# A nanobody interface on a Halomonas histidine kinase

The target is a multi-sensor hybrid histidine kinase from Halomonas, possibly just one of its domains.

Target sequence: MTLPLESLREFDIDAGLVYADGDQELYLEVLAMFHEQLTTEFAGLPQRLRTDITTDLARQAHTLKGSASSVGATHIAAAAQVIDQQIKEGKTSLEVELLDRLHASIQSALHELNSVL

Starting nanobody, numbered sequentially along the chain: QVQLQESGGGLVQAGGSLRLSCAASGNPISNLPTGWYRQAPGKEREFVASINIFDRIKYADSVKGRFTISRDNAKNTVYLQMNSLKPEDTAVYYCAVVEALLAPSAGDYDYWGQGTQVTVSS

Co-folded model of the target and the binder:
């Protein structure tokens, strides 16, 4: 028993399908890969961004923005976009509220993905 | 940081063939949605072909059936085989990659090569 994808709050399915050229099977593959990314390479990223921003952390934030956009994860993409922009502007520390918002968005998205994948 | 190096351009007679290469360094090409674009003098840059990390391929209508995109992960290289070339194919050809799971169709890519000139004489 799976929930319909259109019931997800953390994912704009129509936007994600545009990136996948309307191919629902591809979209599900991309969602599964994004889920894997959130539990592996992006695990704990909001917490790690509270420290000194290394080149690798900057790259991870940028990649999270791009990957979230690809699947229509609009809240994650929005928070990651702000983070990516501030790092490119040379900021060496990020606001706690922004990082908390990113963390909450990731946890909410993981909760939804666990229910449909 | 990804760096891209195009090669394989040149002068060719109409009806001829060229094979362009886009060699990447800094990140495996298997993780990078990749596109070919071209820009003729006085025109806007236009989409030619793309291949994503799931091997899904797209072509511009103007090149379908004549051009073939492929990827060799062992050589970290994407190719564009161009057959049945026409004078209208004359342009600088660019490869580009994006750090994302899927590329936007509007050409908003993170890294671009320097370009390679293709000139097709009549």
């Amino acid at each position: 028993m799976t929930l319909p994808l259109e019931s997800l709050r953390e994912f704009d399915i129509d936007a994600g399908l545009v990136y996948a050229d309307g191919d629902q099977e591809l979209y599900l593959e991309v969602l599964a890969m994004f889920h894997e990314q959130l539990t592996t390479e992006f695990a704990g990223l909001p917490q790690r961004l509270r420290t000194d921003i290394t080149t690798d952390l900057a790259r991870q934030a940028h990649t999270l923005k791009g990957s979230a956009s690809s699947v229509g994860a609009t809240h994650i993409a929005a928070a990651a976009q702000v983070i990516d922009q501030q790092i490119k502007e040379g900021k060496t520390s990020l606001e706690v509220e922004l990082l908390d918002r990113l963390h909450a968005s990731i946890q909410s998205a993981l909760h939804e993905l666990n229910s449909v994948l | 940081q990804v760096q891209l190096q195009e090669s394989g351009g040149g002068l060719v007679q109409a009806g001829g063939s060229l094979r362009l290469s886009c060699a990447a360094s800094g990140n495996p090409i298997s993780n990078l949605p990749t596109g070919w674009y071209r820009q003729a003098p006085g025109k806007e840059r236009e989409f030619v072909a793309s291949i994503n990390i799931f091997d899904r391929i797209k072509y511009a209508d103007s090149v379908k059936g004549r051009f073939t995109i492929s990827r060799d992960n062992a050589k970290n290289t994407v190719y564009l085989q161009m057959n049945s070339l026409k004078p209208e194919d004359t342009a600088v050809y660019y490869c580009a990659v994006v750090e994302a799971l899927l590329a936007p169709s509007a050409g908003d890519y993170d890294y671009w090569g320097q370009g390679t000139q293709v000139t097709v004489s009549s």

All structures and outcomes here were predicted by computation, and none has been tested experimentally.

## CDR2 beside target M33

The first design made the swap I53→V in the binder's CDR2, and computed binding went down. I53 had rested against target M33, whereas valine made no lasting contact with the target. Being a carbon shorter, it probably could not reach the methionine. The starting sequence remained the template, the best design so far and the basis for the next swap.

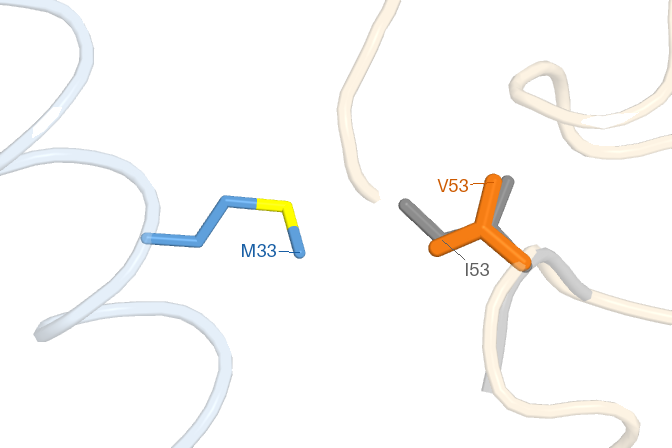
I53→V beside target M33, with the old side chain in gray, the new one in orange and target residues in blue. The close-ups each come from a single predicted structure, whose polar contacts are dashed; the text follows the consensus of the predictions, so the two can differ.

## CDR3 positions 101 and 104

With L101→I + P104→L in CDR3, predicted affinity rose. Isoleucine kept the leucine's contacts with target V30, M33, F34, Q37 and S67, though the backbone hydrogen bond to target S70 was lost. P104 had only grazed target Y19, while leucine lay against both V18 and Y19, and binder D108 gained a hydrogen bond to Y19. Fuller coverage of this largely nonpolar spot may have helped, but neither swap was tested alone. Both entered the template.

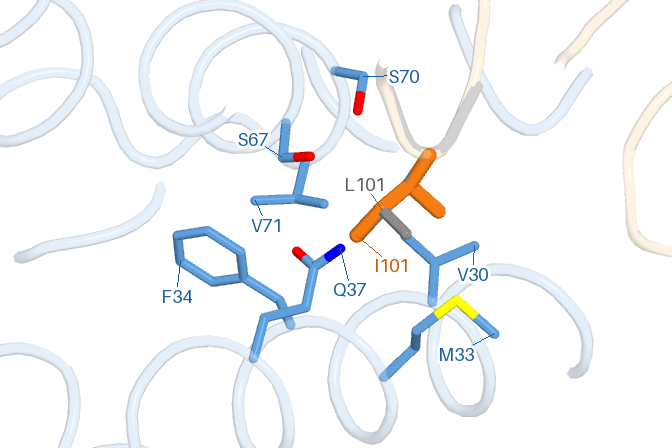
L101→I with target V30, M33, F34, Q37, S67, S70 and V71.

L104→W was predicted to be strongly deleterious. Tryptophan still met target V18 and Y19 and also reached D21, so lost contacts do not explain the result. The bulky ring may have been a poor neighbor for that aspartate. Leucine stayed.

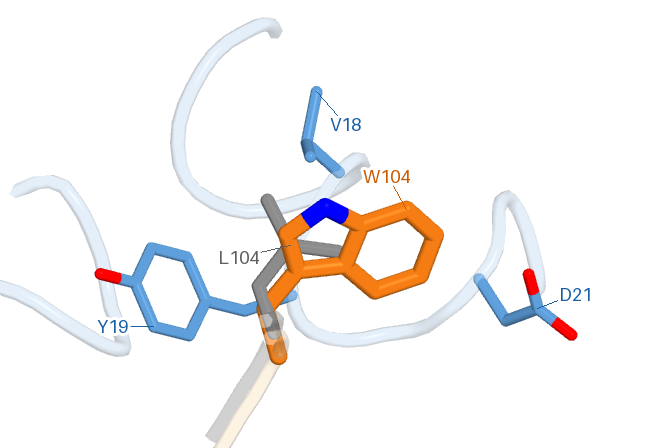
L104→W with target V18, Y19 and D21.

The design carrying I101→W + L104→R was predicted to bind more weakly and was set aside. W101 kept the isoleucine's partners and added hydrogen bonds to target Q37 and, through its backbone, S70. R104 still touched target V18 and Y19. Elsewhere, however, binder I53 lost target M33, and binder L102 lost its backbone hydrogen bond to S70. The larger side chains may have displaced their neighbors, though their separate effects are unknown.

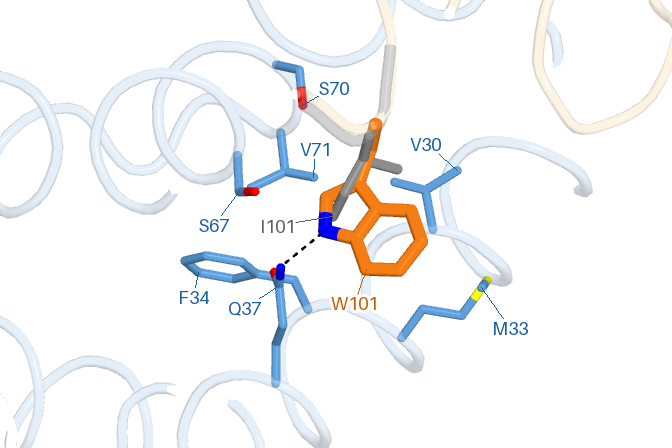
I101→W with target V30, M33, F34, Q37, S67, S70 and V71.

## The region around target residues 19 to 33

Computed binding went down sharply with R56→W in CDR2. The arginine had formed a salt bridge with target D23 and leaned on L26. The variant could not be placed reliably on the target, so its contacts are unknown. Tryptophan has no positive charge to offer an aspartate, which is a likely cause. The template kept R56.

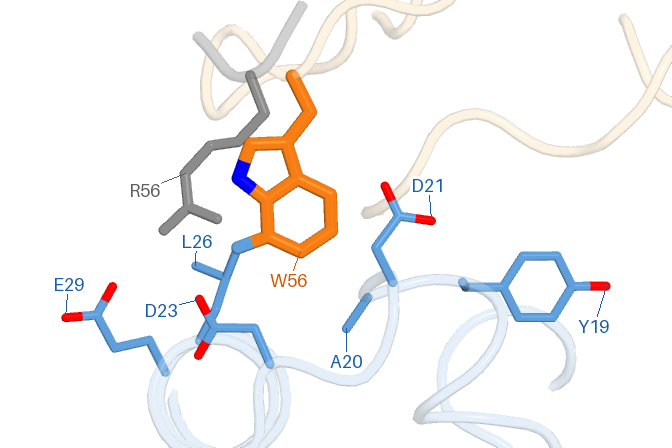
R56→W with target Y19, A20, D21, D23, L26 and E29.

S105→V in CDR3 was predicted to be highly damaging and was dropped. The serine had no persistent target contact, and the valine design had no dependable binding pose, so contacts give no explanation. A branched, nonpolar residue might have disturbed the shape of the loop.

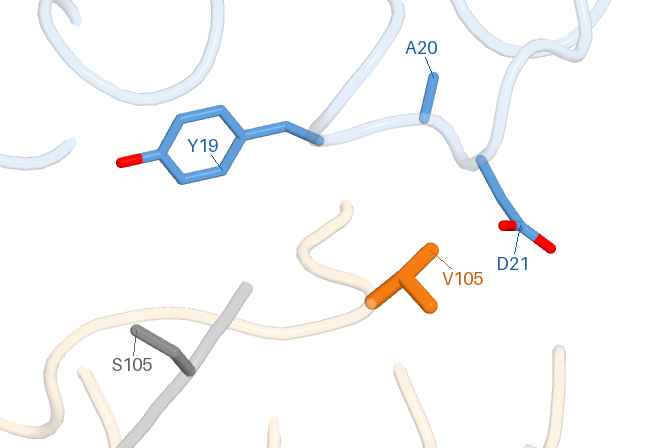
S105→V laid onto the earlier design's pose, with target Y19, A20 and D21.

For F54→H + R56→I, predicted affinity fell steeply, and neither swap was kept. Binder F54 had covered target L26, E29, V30 and M33, a mostly nonpolar helix surface suited to a phenyl ring. Histidine is smaller and more polar, and isoleucine cannot replace the salt bridge from R56 to target D23. The pair left the binder's placement uncertain, and either change could have been responsible.

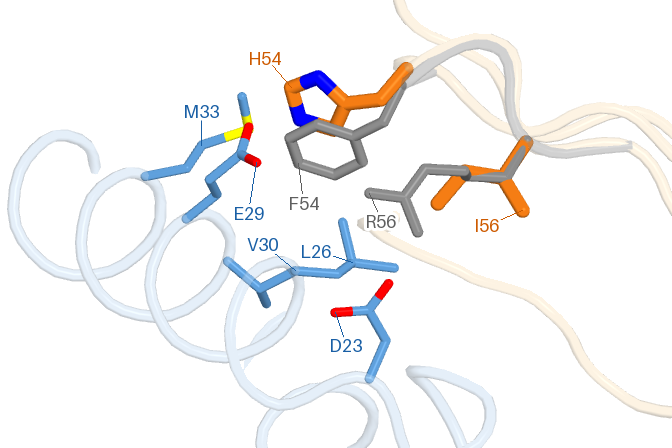
F54→H + R56→I laid onto the earlier design's pose, with target D23, L26, E29, V30 and M33.

## Side chains along CDR3 and CDR2

The design with D110→P in CDR3 was predicted to bind much more weakly. The aspartate had lain against target H62 and hydrogen-bonded to it, while proline only brushed the histidine. Proline's side chain cannot make that bond, and its ring restricts the backbone, so both effects may have contributed. D110 was retained.

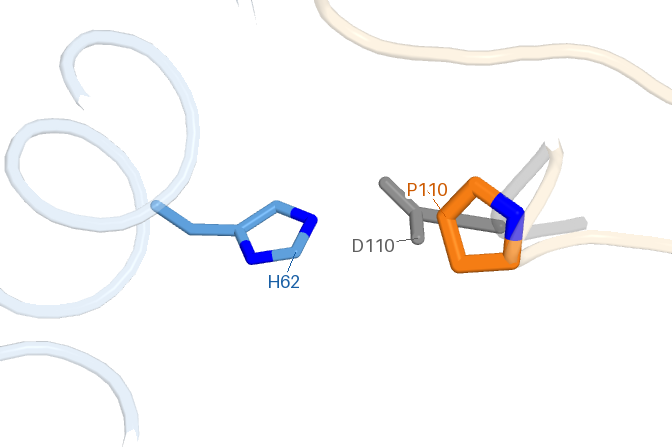
D110→P beside target H62.

I101→N was predicted to be severely deleterious. In place of the isoleucine's broad contact with target V30, M33, F34, Q37 and S67, asparagine offered only a hydrogen bond to Q37. The bonds from binder L102 to target S70 and from binder D108 to target Y19 also disappeared. A polar amide was apparently a poor substitute for a hydrocarbon anchor, and isoleucine stayed.

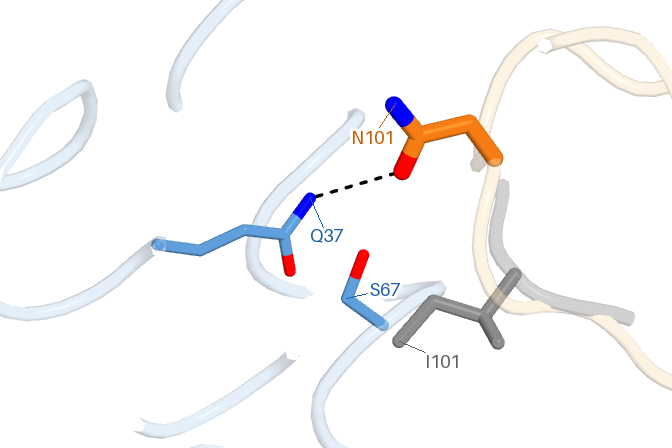
I101→N with target Q37 and S67, the old binder laid onto the new pose.

R56→I on its own sent computed binding far down and was discarded. The arginine's contacts with target D23 and L26 gave way to a complex that could not be modelled with confidence. Since this swap alone caused a large loss, the earlier pair said little about F54→H. The similar results with tryptophan and isoleucine suggested that position 56 needed charge as well as nonpolar contact.

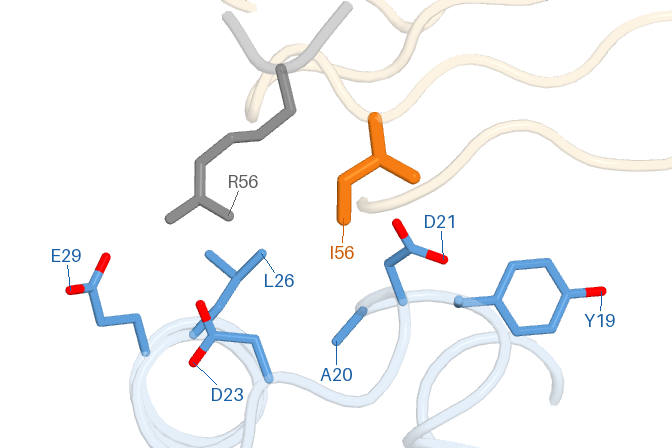
R56→I with target Y19, A20, D21, D23, L26 and E29.

Predicted affinity fell with E99→D in CDR3. Both residues touched target T63, so the contacts did not account for the difference. Aspartate holds the same charge closer to the backbone, perhaps less conveniently for the nearby target R59. Glutamate remained in the template.

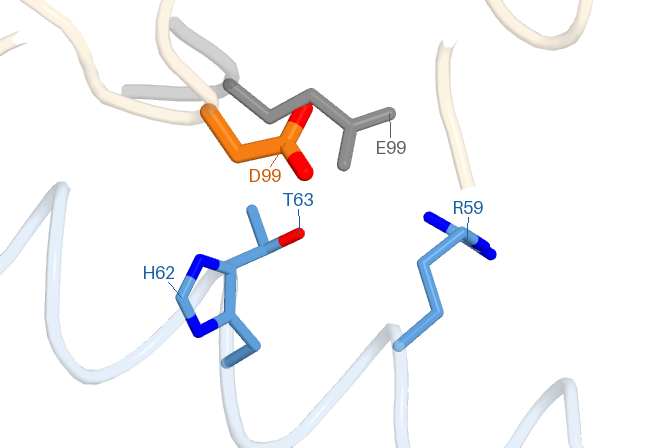
E99→D with target R59, H62 and T63.

D108→M was predicted to be very damaging and was not carried forward. Binder D108 had contacted target Y19 and formed a hydrogen bond with it, while the methionine design settled into no clear pose. A carboxylate is a good partner for a tyrosine hydroxyl, and it may also have helped organize CDR3. Methionine is poorly suited to either role.

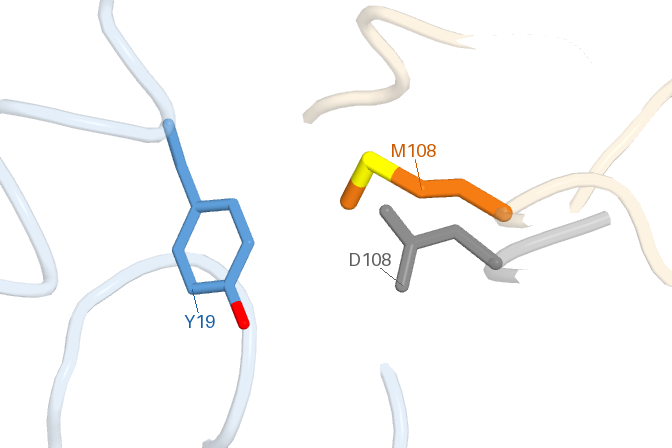
D108→M beside target Y19.

## CDR3 positions 102 and 100

Computed binding went down with L102→I, so leucine stayed. It had touched target Y19, A20 and V30, with a backbone hydrogen bond to S70. Isoleucine instead touched Y19, L26 and S70, without that bond. Binder I53 also lost target M33, and binder D110 lost its close packing against target H62. Branching next to the backbone may have shifted the loop and, with it, distant contacts.

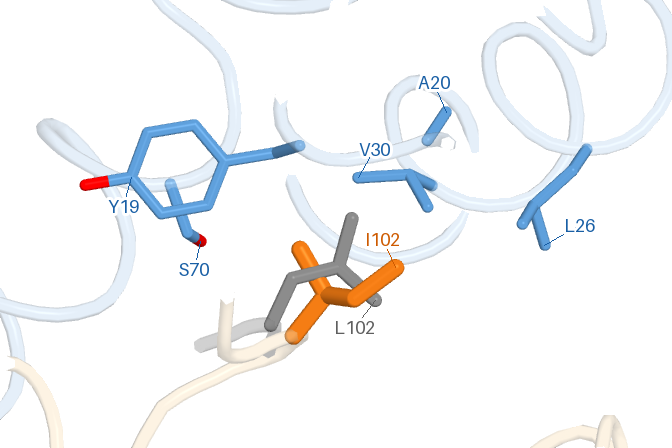
L102→I with target Y19, A20, L26, V30 and S70.

L102→M was predicted to be advantageous and joined the template. Methionine kept target Y19 and V30 and the backbone bond to S70, although the A20 contact and the hydrogen bond from binder D108 to target Y19 were lost. The contacts alone therefore do not explain the gain. A flexible, unbranched chain may have fitted this space more comfortably than either leucine or isoleucine.

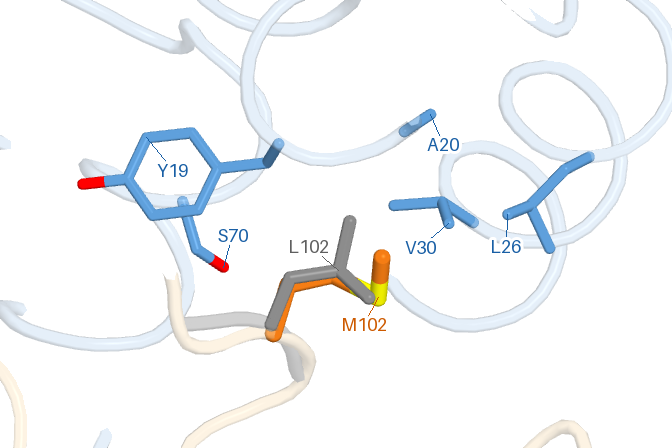
L102→M with target Y19, A20, L26, V30 and S70.

With A100→E, predicted affinity fell a long way. The binder's alanine had sat against target G66, where the lack of a side chain lets a partner come very close to the helix. No trustworthy pose emerged for glutamate, which was probably too large and too charged for so close an approach. Alanine was kept.

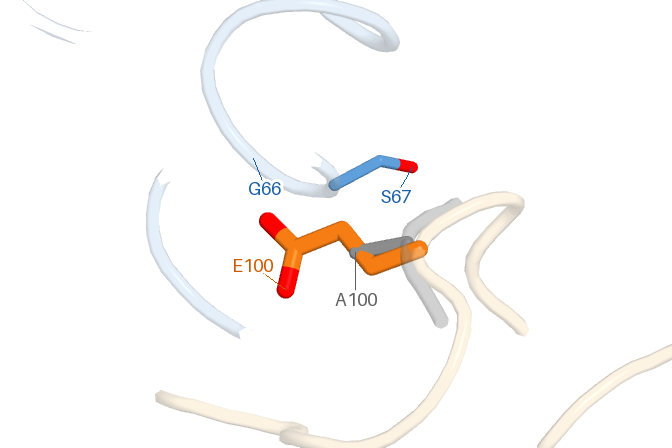
A100→E with target G66 and S67.

## CDR1 and the flanks of the interface

The design with P33→N in the binder's CDR1 was predicted to bind more tightly and became the template. Neither residue made a sustained contact with the target. Elsewhere, binder I101 lost target Q37, binder M102 lost its backbone bond to target S70, and binder L104 lost target V18. These changes do not explain the improvement, which may have come indirectly from greater backbone freedom in CDR1.

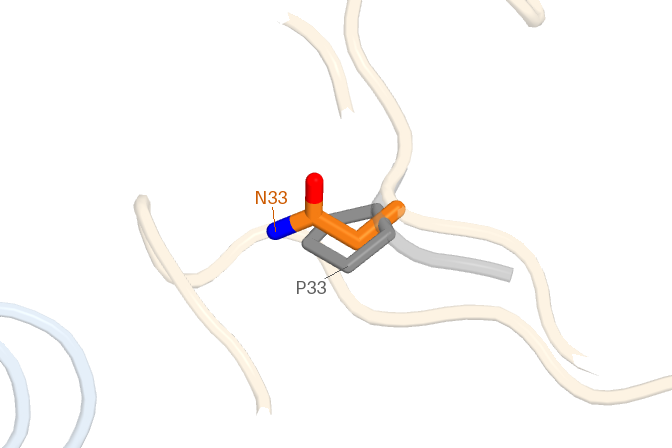
P33→N in the binder, with no target residue close enough to be drawn.

I53→M + D110→S was predicted to be strongly deleterious, and the template was unchanged. Binder I53 had contacted target M33, and binder D110 had hydrogen-bonded to target H62. With both replaced, the binding arrangement was unresolved. Serine is shorter than aspartate and uncharged, and methionine differs in shape from isoleucine, but the loss cannot be assigned to either.

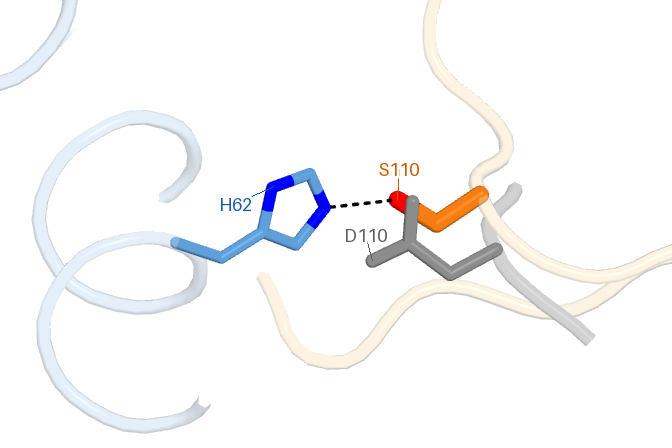
D110→S beside target H62.

E99→W drove computed binding down heavily and was rejected. In this template, binder E99 formed a salt bridge with target R59. The tryptophan design could not be positioned with any certainty, plausibly because a bulky, neutral ring had replaced the arginine's partner. Together with the aspartate result, this suggested that both charge and reach mattered.

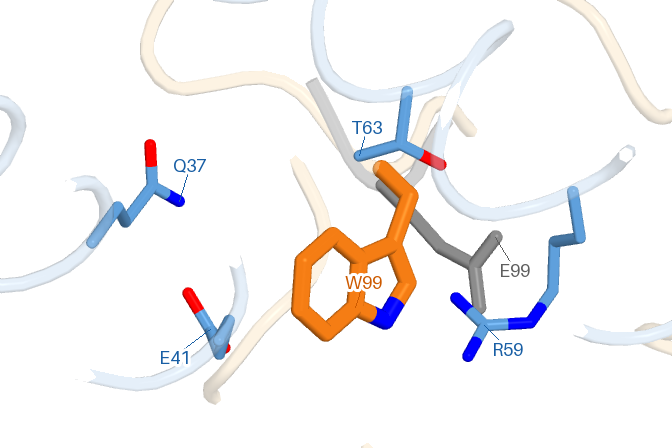
E99→W with target Q37, E41, R59 and T63.

## The interface as a whole

The best design overall carried P33→N + L101→I + L102→M + P104→L. It was predicted to bind much more tightly than the starting nanobody, and its interface was modelled with confidence.

Final sequence: QVQLQESGGGLVQAGGSLRLSCAASGNPISNLNTGWYRQAPGKEREFVASINIFDRIKYADSVKGRFTISRDNAKNTVYLQMNSLKPEDTAVYYCAVVEAIMALSAGDYDYWGQGTQVTVSS

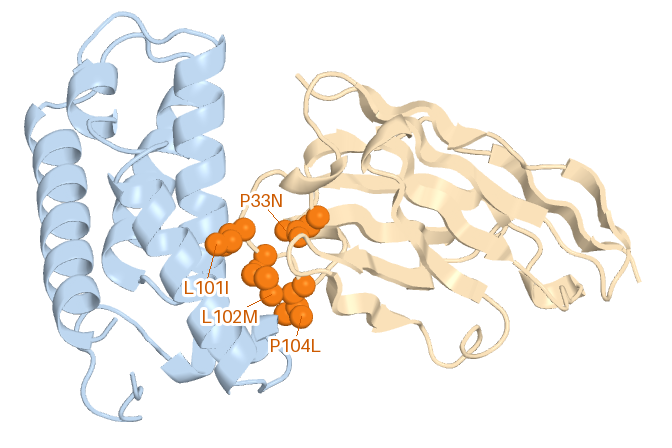
The whole final complex, with the target in pale blue, the binder in pale orange and side chains that differ from the start as orange spheres.

The predictions favored a hydrophobic center. Binder I101 covered target V30, M33, F34 and S67, with a backbone hydrogen bond to S67. Binder I53 and F54 shared target M33, and F54 extended to L26, E29 and V30. Beside them, a flexible methionine at binder position 102 met target Y19 and V30, leucine at 104 met Y19, and the small alanine at 100 faced target G66.

Around that center, the predictions favored complementary charges and hydrogen bonds. Binder R56 paired with target D23 and E29, binder E99 with target R59, and binder D110 with target H62. Binder K58 paired with target D21 but was never varied. The predictions also supported asparagine at binder position 33, serine at 105 and aspartate at 108, although none made a steady target contact in the final model.

The changes to avoid, by these predictions, were shortening the side chain at binder position 53 or 99, putting a small polar residue at 101, using isoleucine at 102, adding bulk at 100, going as large as tryptophan at 104, and removing the charge at 56, 99, 108 or 110.